User: How can an antibody grip a site made mostly of loops, where polar backbone groups lie among aromatic, aliphatic and charged side chains? The target is a DUF2750 domain-containing protein.

Target: MDFTSVTHLHPLPKEFLLKISILKFLMYTGSLWGLYYNGWAMTSDHQDHIFPFWLTSFQAKKYAKKYWPNYTPRRITHENFQLALLPTLSRLNVLPTLYHTTQKFKLSCHQMTYLFFNQPKMV

Starting antibody Fv: VH: QVQLVQSGAEVKKPGASVKVSCKAFGYNFLPFEIHWVRQAPGQGLEWVGWIKPPDGDTRYAQKFQGRVTMTRDTSISTAYMELSRLRSDDTAVYYCARLTGNQFLALLSWGQGTMVTVSS VL: DIQMTQSPSSVSASVGDRVTIACQASQYINYALNWYQQRPGKAPQLLIYAADNLQSGVPSRFSGSGSGTDFTLTINSLQPEDFATYYCQQYYSLLYTFGGGTKLEIK

Here is the predicted structure of the unmutated complex.
């Protein structure tokens, strides 16, 4: 997939573009994970409402152990994330936010679609 | 069973401060924001702010910025709201309420309210 | 701040009536709106979240509709326990705001 064609919709920092190749690979080989306890974990910071998600259950569980006890990792299929979750988050002005190690990448639902769900399945 | 139990009614003079507590029962305190909402007698609901129990991060309505401080003690599952430099128009019932992800940022569980009366 | 305007401020109705309550936002909030019921002397209780989703345990005679700036709460076939004050509340911004309330009184 041509990395350049994905980035032409929005200017992205060089540091993010480098990480996005690694993140796409991890996404291709794994699953998407949220935290769940009688509903999906959501929060806010000083700028946005946030839906946190992880690329591995291990990272989600590690985060929950420290900050959200009793929440457990629950798998979200790529189809459910794209077709059910993203439209719902968009309706509520909630940003899907990738928690990867100590970094948090806030993405619009539009950016999520272009960066993570328009890959080989389209071609 | 989720329950938020608040401290008792307070009577204060203008210029004083008040600190209201909100103790959580029946759920894990850490994941859920605690919001504070007040209601003057015969009036509507007014949002004061929120606190996040894990890190203590806060956000306040602009009207209260500089006069309100929200804190929490995670070891006893308790949130606090302190309002300083009290005026007569701060007379209100003060509620704490728990946010939940199930309702996409809705205030699901509410405390019983704490009446704060400010009079000379 | 996003201002929320409710109308009417009060309404008198009888058991069995159909009542509608309106809520208007000062700017676009998509579906990020909740409805609360407050009975006299009690704390508010959540009725509707995300504009049109009924909270678990709330009777089906309650419904919400609307998006963008204009929202409606509808109560079909009023019951005695429905005489209360109703508030809308937006959470599109991080500065939450409530409508002024609509008091529903027995006729």
């Amino acid at each position: 997939m041509d990395f350049t064609s994905v980035t032409h919709l929005h200017p992205l920092p060089k540091e993010f573009l480098l990480k996005i190749s690694i993140l796409k690979f991890l996404m291709y080989t794994g699953s998407l994970w949220g935290l769940y306890y009688n509903g999906w974990a959501m929060t806010s910071d000083h700028q946005d409402h946030i839906f946190p998600f992880w690329l591995t259950s291990f990272q989600a569980k590690k985060y929950a152990k420290k900050y959200w006890p009793n929440y457990t990792p629950r798998r979200i299929t790529h189809e459910n994330f794209q077709l059910a979750l993203l439209p719902t988050l968009s309706r509520l002005n909630v940003l899907p936010t990738l928690y990867h190690t100590t970094q948090k990448f806030k993405l619009s639902c539009h950016q999520m679609t272009y960066l993570f769900f328009n890959q080989p399945k389209m071609v | 069973q989720v329950q938020l139990v608040q401290s008792g009614a307070e009577v204060k003079k203008p210029g004083a401060s008040v600190k209201v507590s909100c103790k959580a029962f029946g759920y894990n305190f850490l994941p859920f924001e605690i919001h504070w909402v007040r209601q003057a007698p015969g009036q509507g609901l007014e949002w004061v702010g929120w606190i996040k129990p894990p890190d203590g991060d806060t956000r306040y309505a602009q009207k209260f910025q500089g006069r309100v401080t929200m804190t929490r003690d995670t070891s006893i599952s308790t949130a606090y709201m302190e309002l300083s430099r009290l005026r007569s128009d701060d007379t209100a019932v003060y509620y704490c309420a728990r946010l939940t992800g199930n309702q996409f940022l809705a205030l699901l569980s509410w405390g019983q309210g704490t009446m704060v009366t400010v009079s000379s | 701040d996003i201002q929320m305007t409710q109308s009417p401020s009060s309404v008198s109705a009888s058991v069995g009536d159909r009542v509608t309550i309106a809520c208007q936002a000062s700017q676009y909030i998509n579906y990020a709106l909740n409805w609360y019921q407050q009975r006299p002397g009690k704390a508010p209780q959540l009725l509707i979240y995300a504009a049109d989703n009924l909270q678990s345990g709330v009777p089906s005679r309650f419904s919400g509709s609307g998006s963008g700036t204009d929202f409606t709460l509808t109560i079909n076939s009023l019951q005695p326990e429905d005489f209360a004050t109703y508030y809308c509340q937006q959470y599109y911004s991080l500065l939450y705001t409530f409508g002024g309330g609509t008091k529903l009184e027995i006729k």

Expert: It has to cover nonpolar surface while replacing the hydrogen bonds that buried polar groups give up with water. All structures and binding effects here are computed, with no experimental measurement behind them. Numbering is sequential along each chain, not by an antibody scheme.

User: Heavy-chain Pro31 rests against target Trp68 and Tyr71. What does Pro31Phe do?

Expert: Predicted affinity decreases, so the start remains the incumbent, the best design so far. No reliable pose emerges, though the ring may be too bulky here.

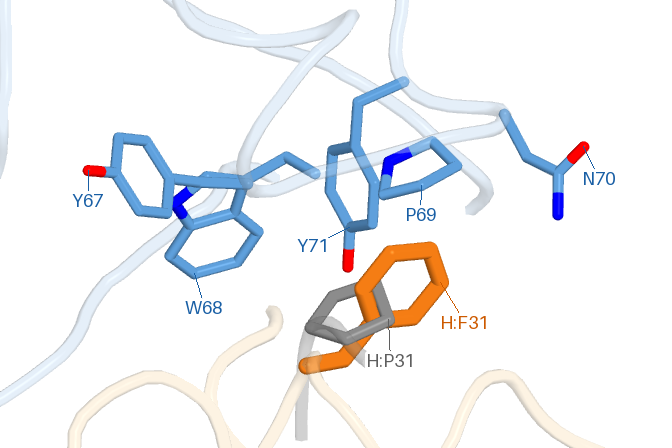
Heavy-chain Pro31Phe near target Trp68 and Tyr71, with the old side chain gray, the new one orange and target residues blue. The close-ups each come from a single predicted structure, whose polar contacts are dashed; the discussion ignores those that don't recur across predictions.

User: What about heavy-chain Pro31Ile, Lys52Arg and Phe104Ile together? Lys52 hydrogen-bonds to the target's Ser44 backbone, and Phe104 touches its Met42, Thr88 and Leu92.

Expert: This design comes out behind in the prediction. Its placement is uncertain, and no single mutation can be blamed.

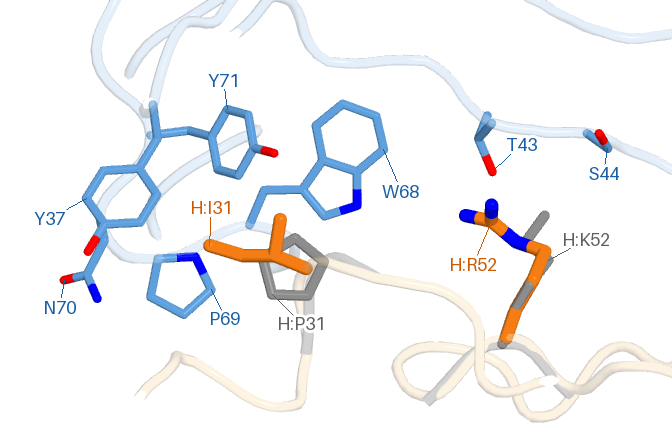
Heavy-chain Pro31Ile and Lys52Arg, overlaid on the incumbent's pose, near target Ser44, Trp68 and Tyr71.

User: And heavy-chain Lys52Gly, Asn102Gly and Phe104Ile? Asn102 lies against target Asn38 and Gly39, hydrogen-bonding to their backbone.

Expert: The modelled interaction gets weaker. There is no dependable structure, but two glycines might cost hydrogen bonds and loosen the loops.

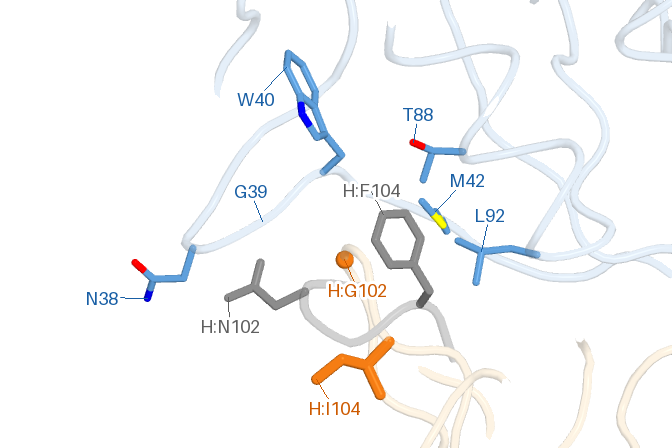
Heavy-chain Asn102Gly and Phe104Ile near target Asn38, Gly39, Met42 and Leu92.

User: Light-chain Ala32 only grazes target Arg91 and Leu92. How does Ala32His fare?

Expert: The predicted effect is negative. The new contacts are unresolved; perhaps the gap cannot hold an imidazole ring.

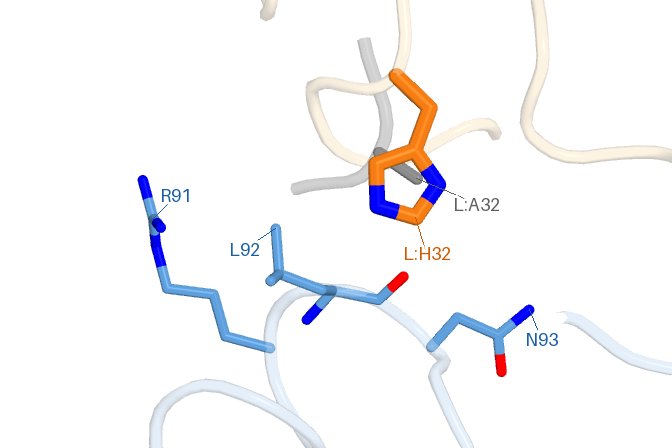
Light-chain Ala32His beside target Arg91, Leu92 and Asn93.

User: Heavy-chain Pro54 leans on target Tyr67. What happens with Pro54Phe?

Expert: It brings a large predicted loss. Without a trustworthy pose, one can only infer that compact, rigid proline suits this loop better than a big ring.

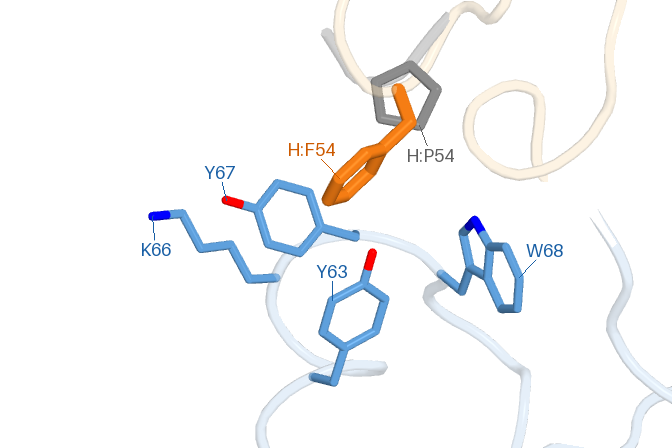
Heavy-chain Pro54Phe, overlaid on the incumbent's pose, near target Lys66 and Tyr67.

User: What about heavy-chain Asn102Arg alone, at the contact with target Asn38 and Gly39?

Expert: Predicted affinity decreases, leaving the start as the incumbent. The geometry is uncertain, but arginine may be too long to reproduce asparagine's bonds to the target backbone.

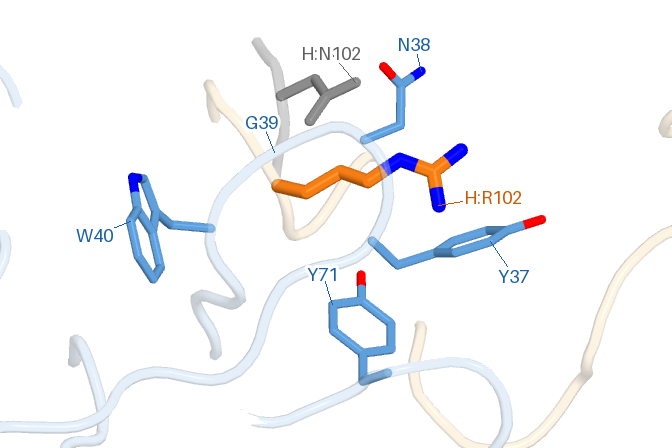
Heavy-chain Asn102Arg near target Asn38, Gly39 and Trp40.

User: Light-chain Tyr91 touches target Leu92, and its backbone hydrogen-bonds to target His49. What does Tyr91Phe do?

Expert: The modelled interaction gets much stronger, and this becomes the incumbent. Both contacts persist. Heavy-chain Trp50 now meets target Ser44 and Asp45, and heavy-chain Gly101 forms a backbone hydrogen bond with target Met42, while some other contacts lapse. Possibly the tyrosine hydroxyl is costly to bury without a partner.

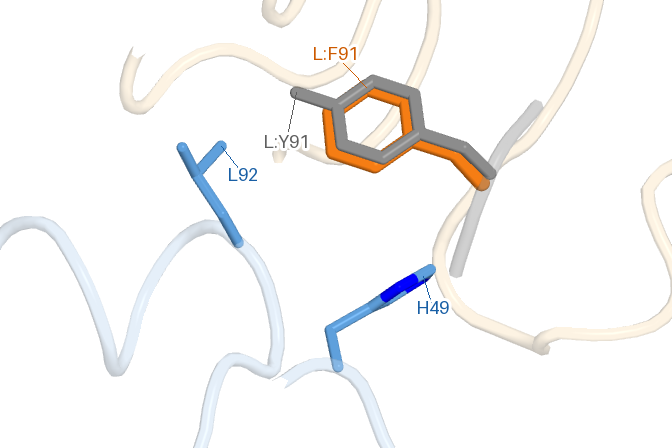
Light-chain Tyr91Phe with target His49 and Leu92.

User: And light-chain Phe91Val, replacing that ring against target Leu92?

Expert: Predicted affinity is about unchanged, so phenylalanine stays. Valine keeps the backbone bond to target His49 but loses the Leu92 packing. That suggests the earlier gain owes more to removing the hydroxyl than to having a ring.

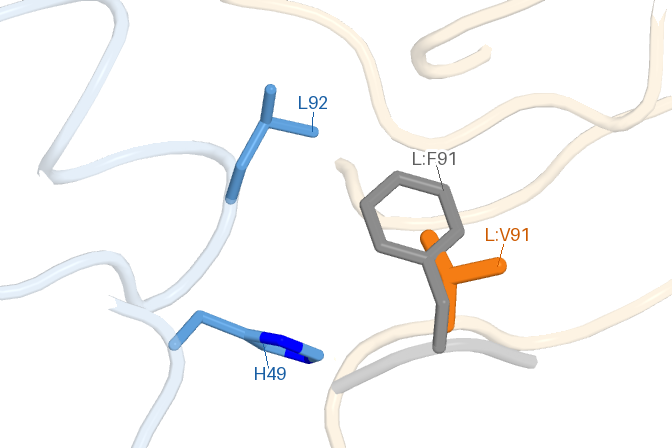
Light-chain Phe91Val with target His49 and Leu92.

User: How does heavy-chain Pro31Thr fare, where proline touches target Trp68 and Tyr71?

Expert: It comes out ahead in the prediction and is carried forward. Threonine keeps both contacts and adds target Asn70, hydrogen-bonding to its side chain and backbone. A small polar residue probably satisfies groups that proline, phenylalanine and isoleucine side chains cannot. Nearby, heavy-chain Glu33 shifts its hydrogen bond from target Ser44 to Thr43.

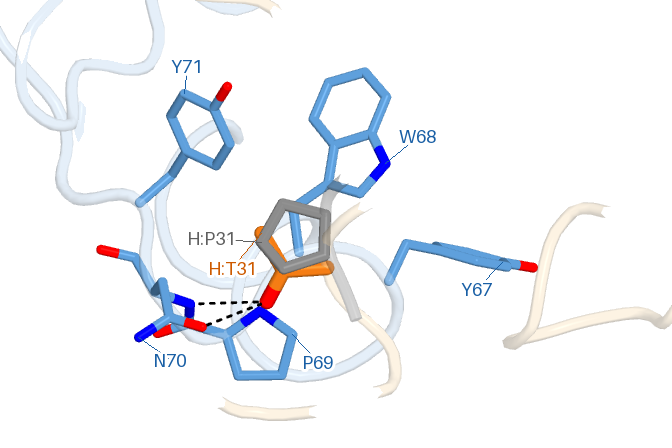
Heavy-chain Pro31Thr with target Trp68, Asn70 and Tyr71.

User: Heavy-chain Thr58 hydrogen-bonds through its backbone to target His46. What about Thr58Leu?

Expert: The result is a predicted loss. The bond survives, so the contacts do not explain it.

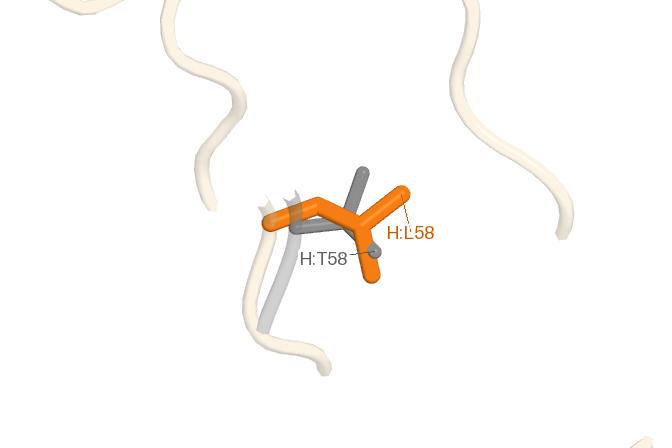
Heavy-chain Thr58Leu, with no target residue close enough to draw.

User: Light-chain Tyr31 lies against target Arg91, and their backbones share a hydrogen bond. What does Tyr31Asp do?

Expert: The predicted effect is roughly neutral, and the incumbent stands. Aspartate retains both contacts and adds a salt bridge to that arginine, while light-chain Tyr96 loses contact with target His49. The cost of stripping water from the charges may cancel their attraction.

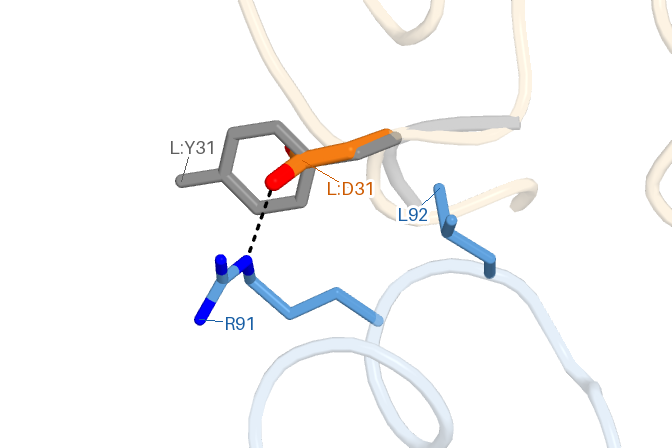
Light-chain Tyr31Asp beside target Arg91 and Leu92.

User: Suppose light-chain Tyr31Glu joins heavy-chain Phe104Ile and Leu105Tyr? Leu105 touches target Met42 and His49, while Phe104 covers target Met42, Thr88 and Leu92.

Expert: The design comes out about level in the prediction and is not kept. Glutamate forms a salt bridge with target Arg91. Tyrosine adds packing with target Thr43 and Val94 and bonds to the Thr43 and Ile50 backbone, but isoleucine merely brushes target Met42. Gains at one position may offset losses at its neighbor.

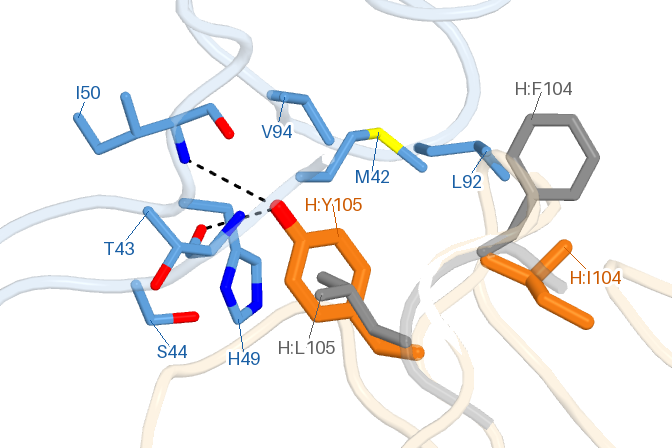
Heavy-chain Leu105Tyr and Phe104Ile near target Met42, His49, Leu92 and Val94.

User: What about heavy-chain Thr31Ser, Leu105Phe and Leu108Ala? Thr31 bonds to target Asn70, Leu105 meets target Met42 and His49, and Leu108 has no consistent target contact.

Expert: Predicted affinity increases, making this the incumbent. Serine preserves threonine's contacts, phenylalanine extends leucine's to target Thr43 and Val94, and alanine makes no lasting contact. Broader packing by the ring is a plausible cause, but the three mutations are not separated.

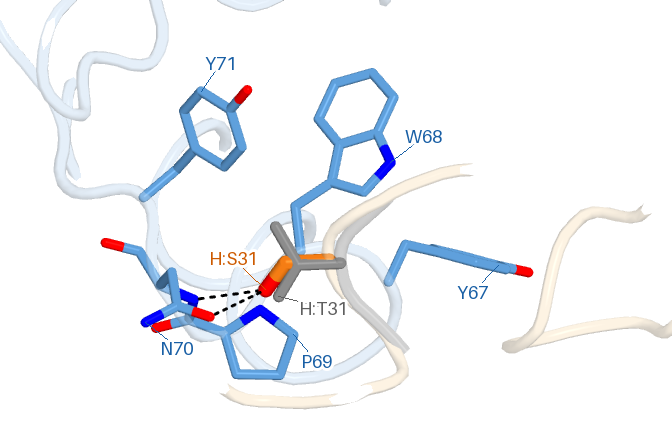
Heavy-chain Thr31Ser with target Trp68, Asn70 and Tyr71.

User: Heavy-chain Asn28 touches target Pro69, and its backbone bonds to target Asn70. How does Asn28Tyr fare?

Expert: The modelled interaction gets weaker. Tyrosine settles against target Asn70 and loses both earlier contacts, while heavy-chain Ser31 no longer packs there. The larger ring may disturb this close fit.

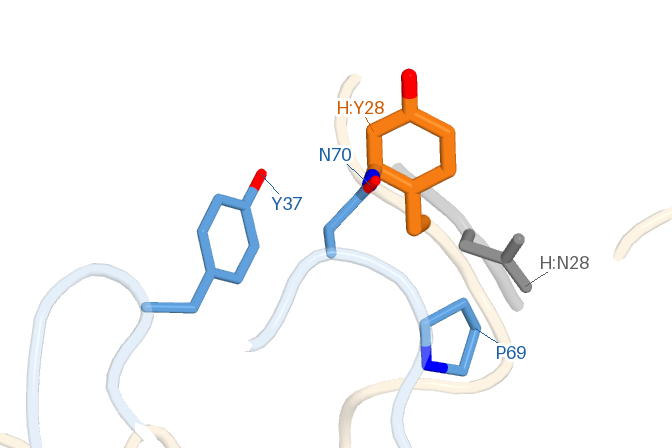
Heavy-chain Asn28Tyr near target Tyr37, Pro69 and Asn70.

User: Which design is best overall?

Expert: The one carrying light-chain Tyr91Phe and heavy-chain Pro31Ser, Leu105Phe and Leu108Ala. It comes out far ahead of the start in the prediction, with a confidently modelled interface.

Final Fv: VH: QVQLVQSGAEVKKPGASVKVSCKAFGYNFLSFEIHWVRQAPGQGLEWVGWIKPPDGDTRYAQKFQGRVTMTRDTSISTAYMELSRLRSDDTAVYYCARLTGNQFFALASWGQGTMVTVSS VL: DIQMTQSPSSVSASVGDRVTIACQASQYINYALNWYQQRPGKAPQLLIYAADNLQSGVPSRFSGSGSGTDFTLTINSLQPEDFATYYCQQFYSLLYTFGGGTKLEIK

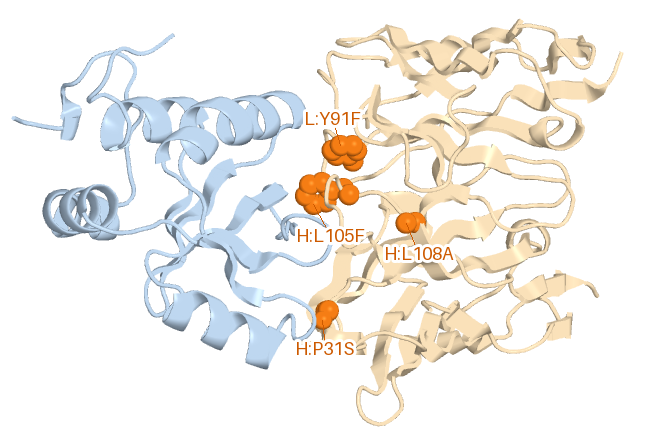
The final complex, with the target pale blue, the antibody pale orange and side chains that differ from the start as orange spheres.

User: What does this target want from a binder?

Expert: The predictions favor a nonpolar center: phenylalanines at heavy-chain 104 and 105 over target Met42, His49, Leu92 and Val94, though neither is varied alone, and phenylalanine or valine rather than tyrosine at light-chain 91. At heavy-chain 31, they favor serine or threonine bonding to target Asn70. Heavy-chain residues 57 to 59 supply hydrogen bonds to target His46, and light-chain Leu94 covers target His46 through His49.

They also favor keeping heavy-chain Asn28, Pro54, Thr58 and Asn102 and light-chain Ala32. Larger replacements there, or phenylalanine at heavy-chain 31, lower predicted affinity, most sharply at heavy-chain 54. An added salt bridge to target Arg91 brings no clear predicted gain.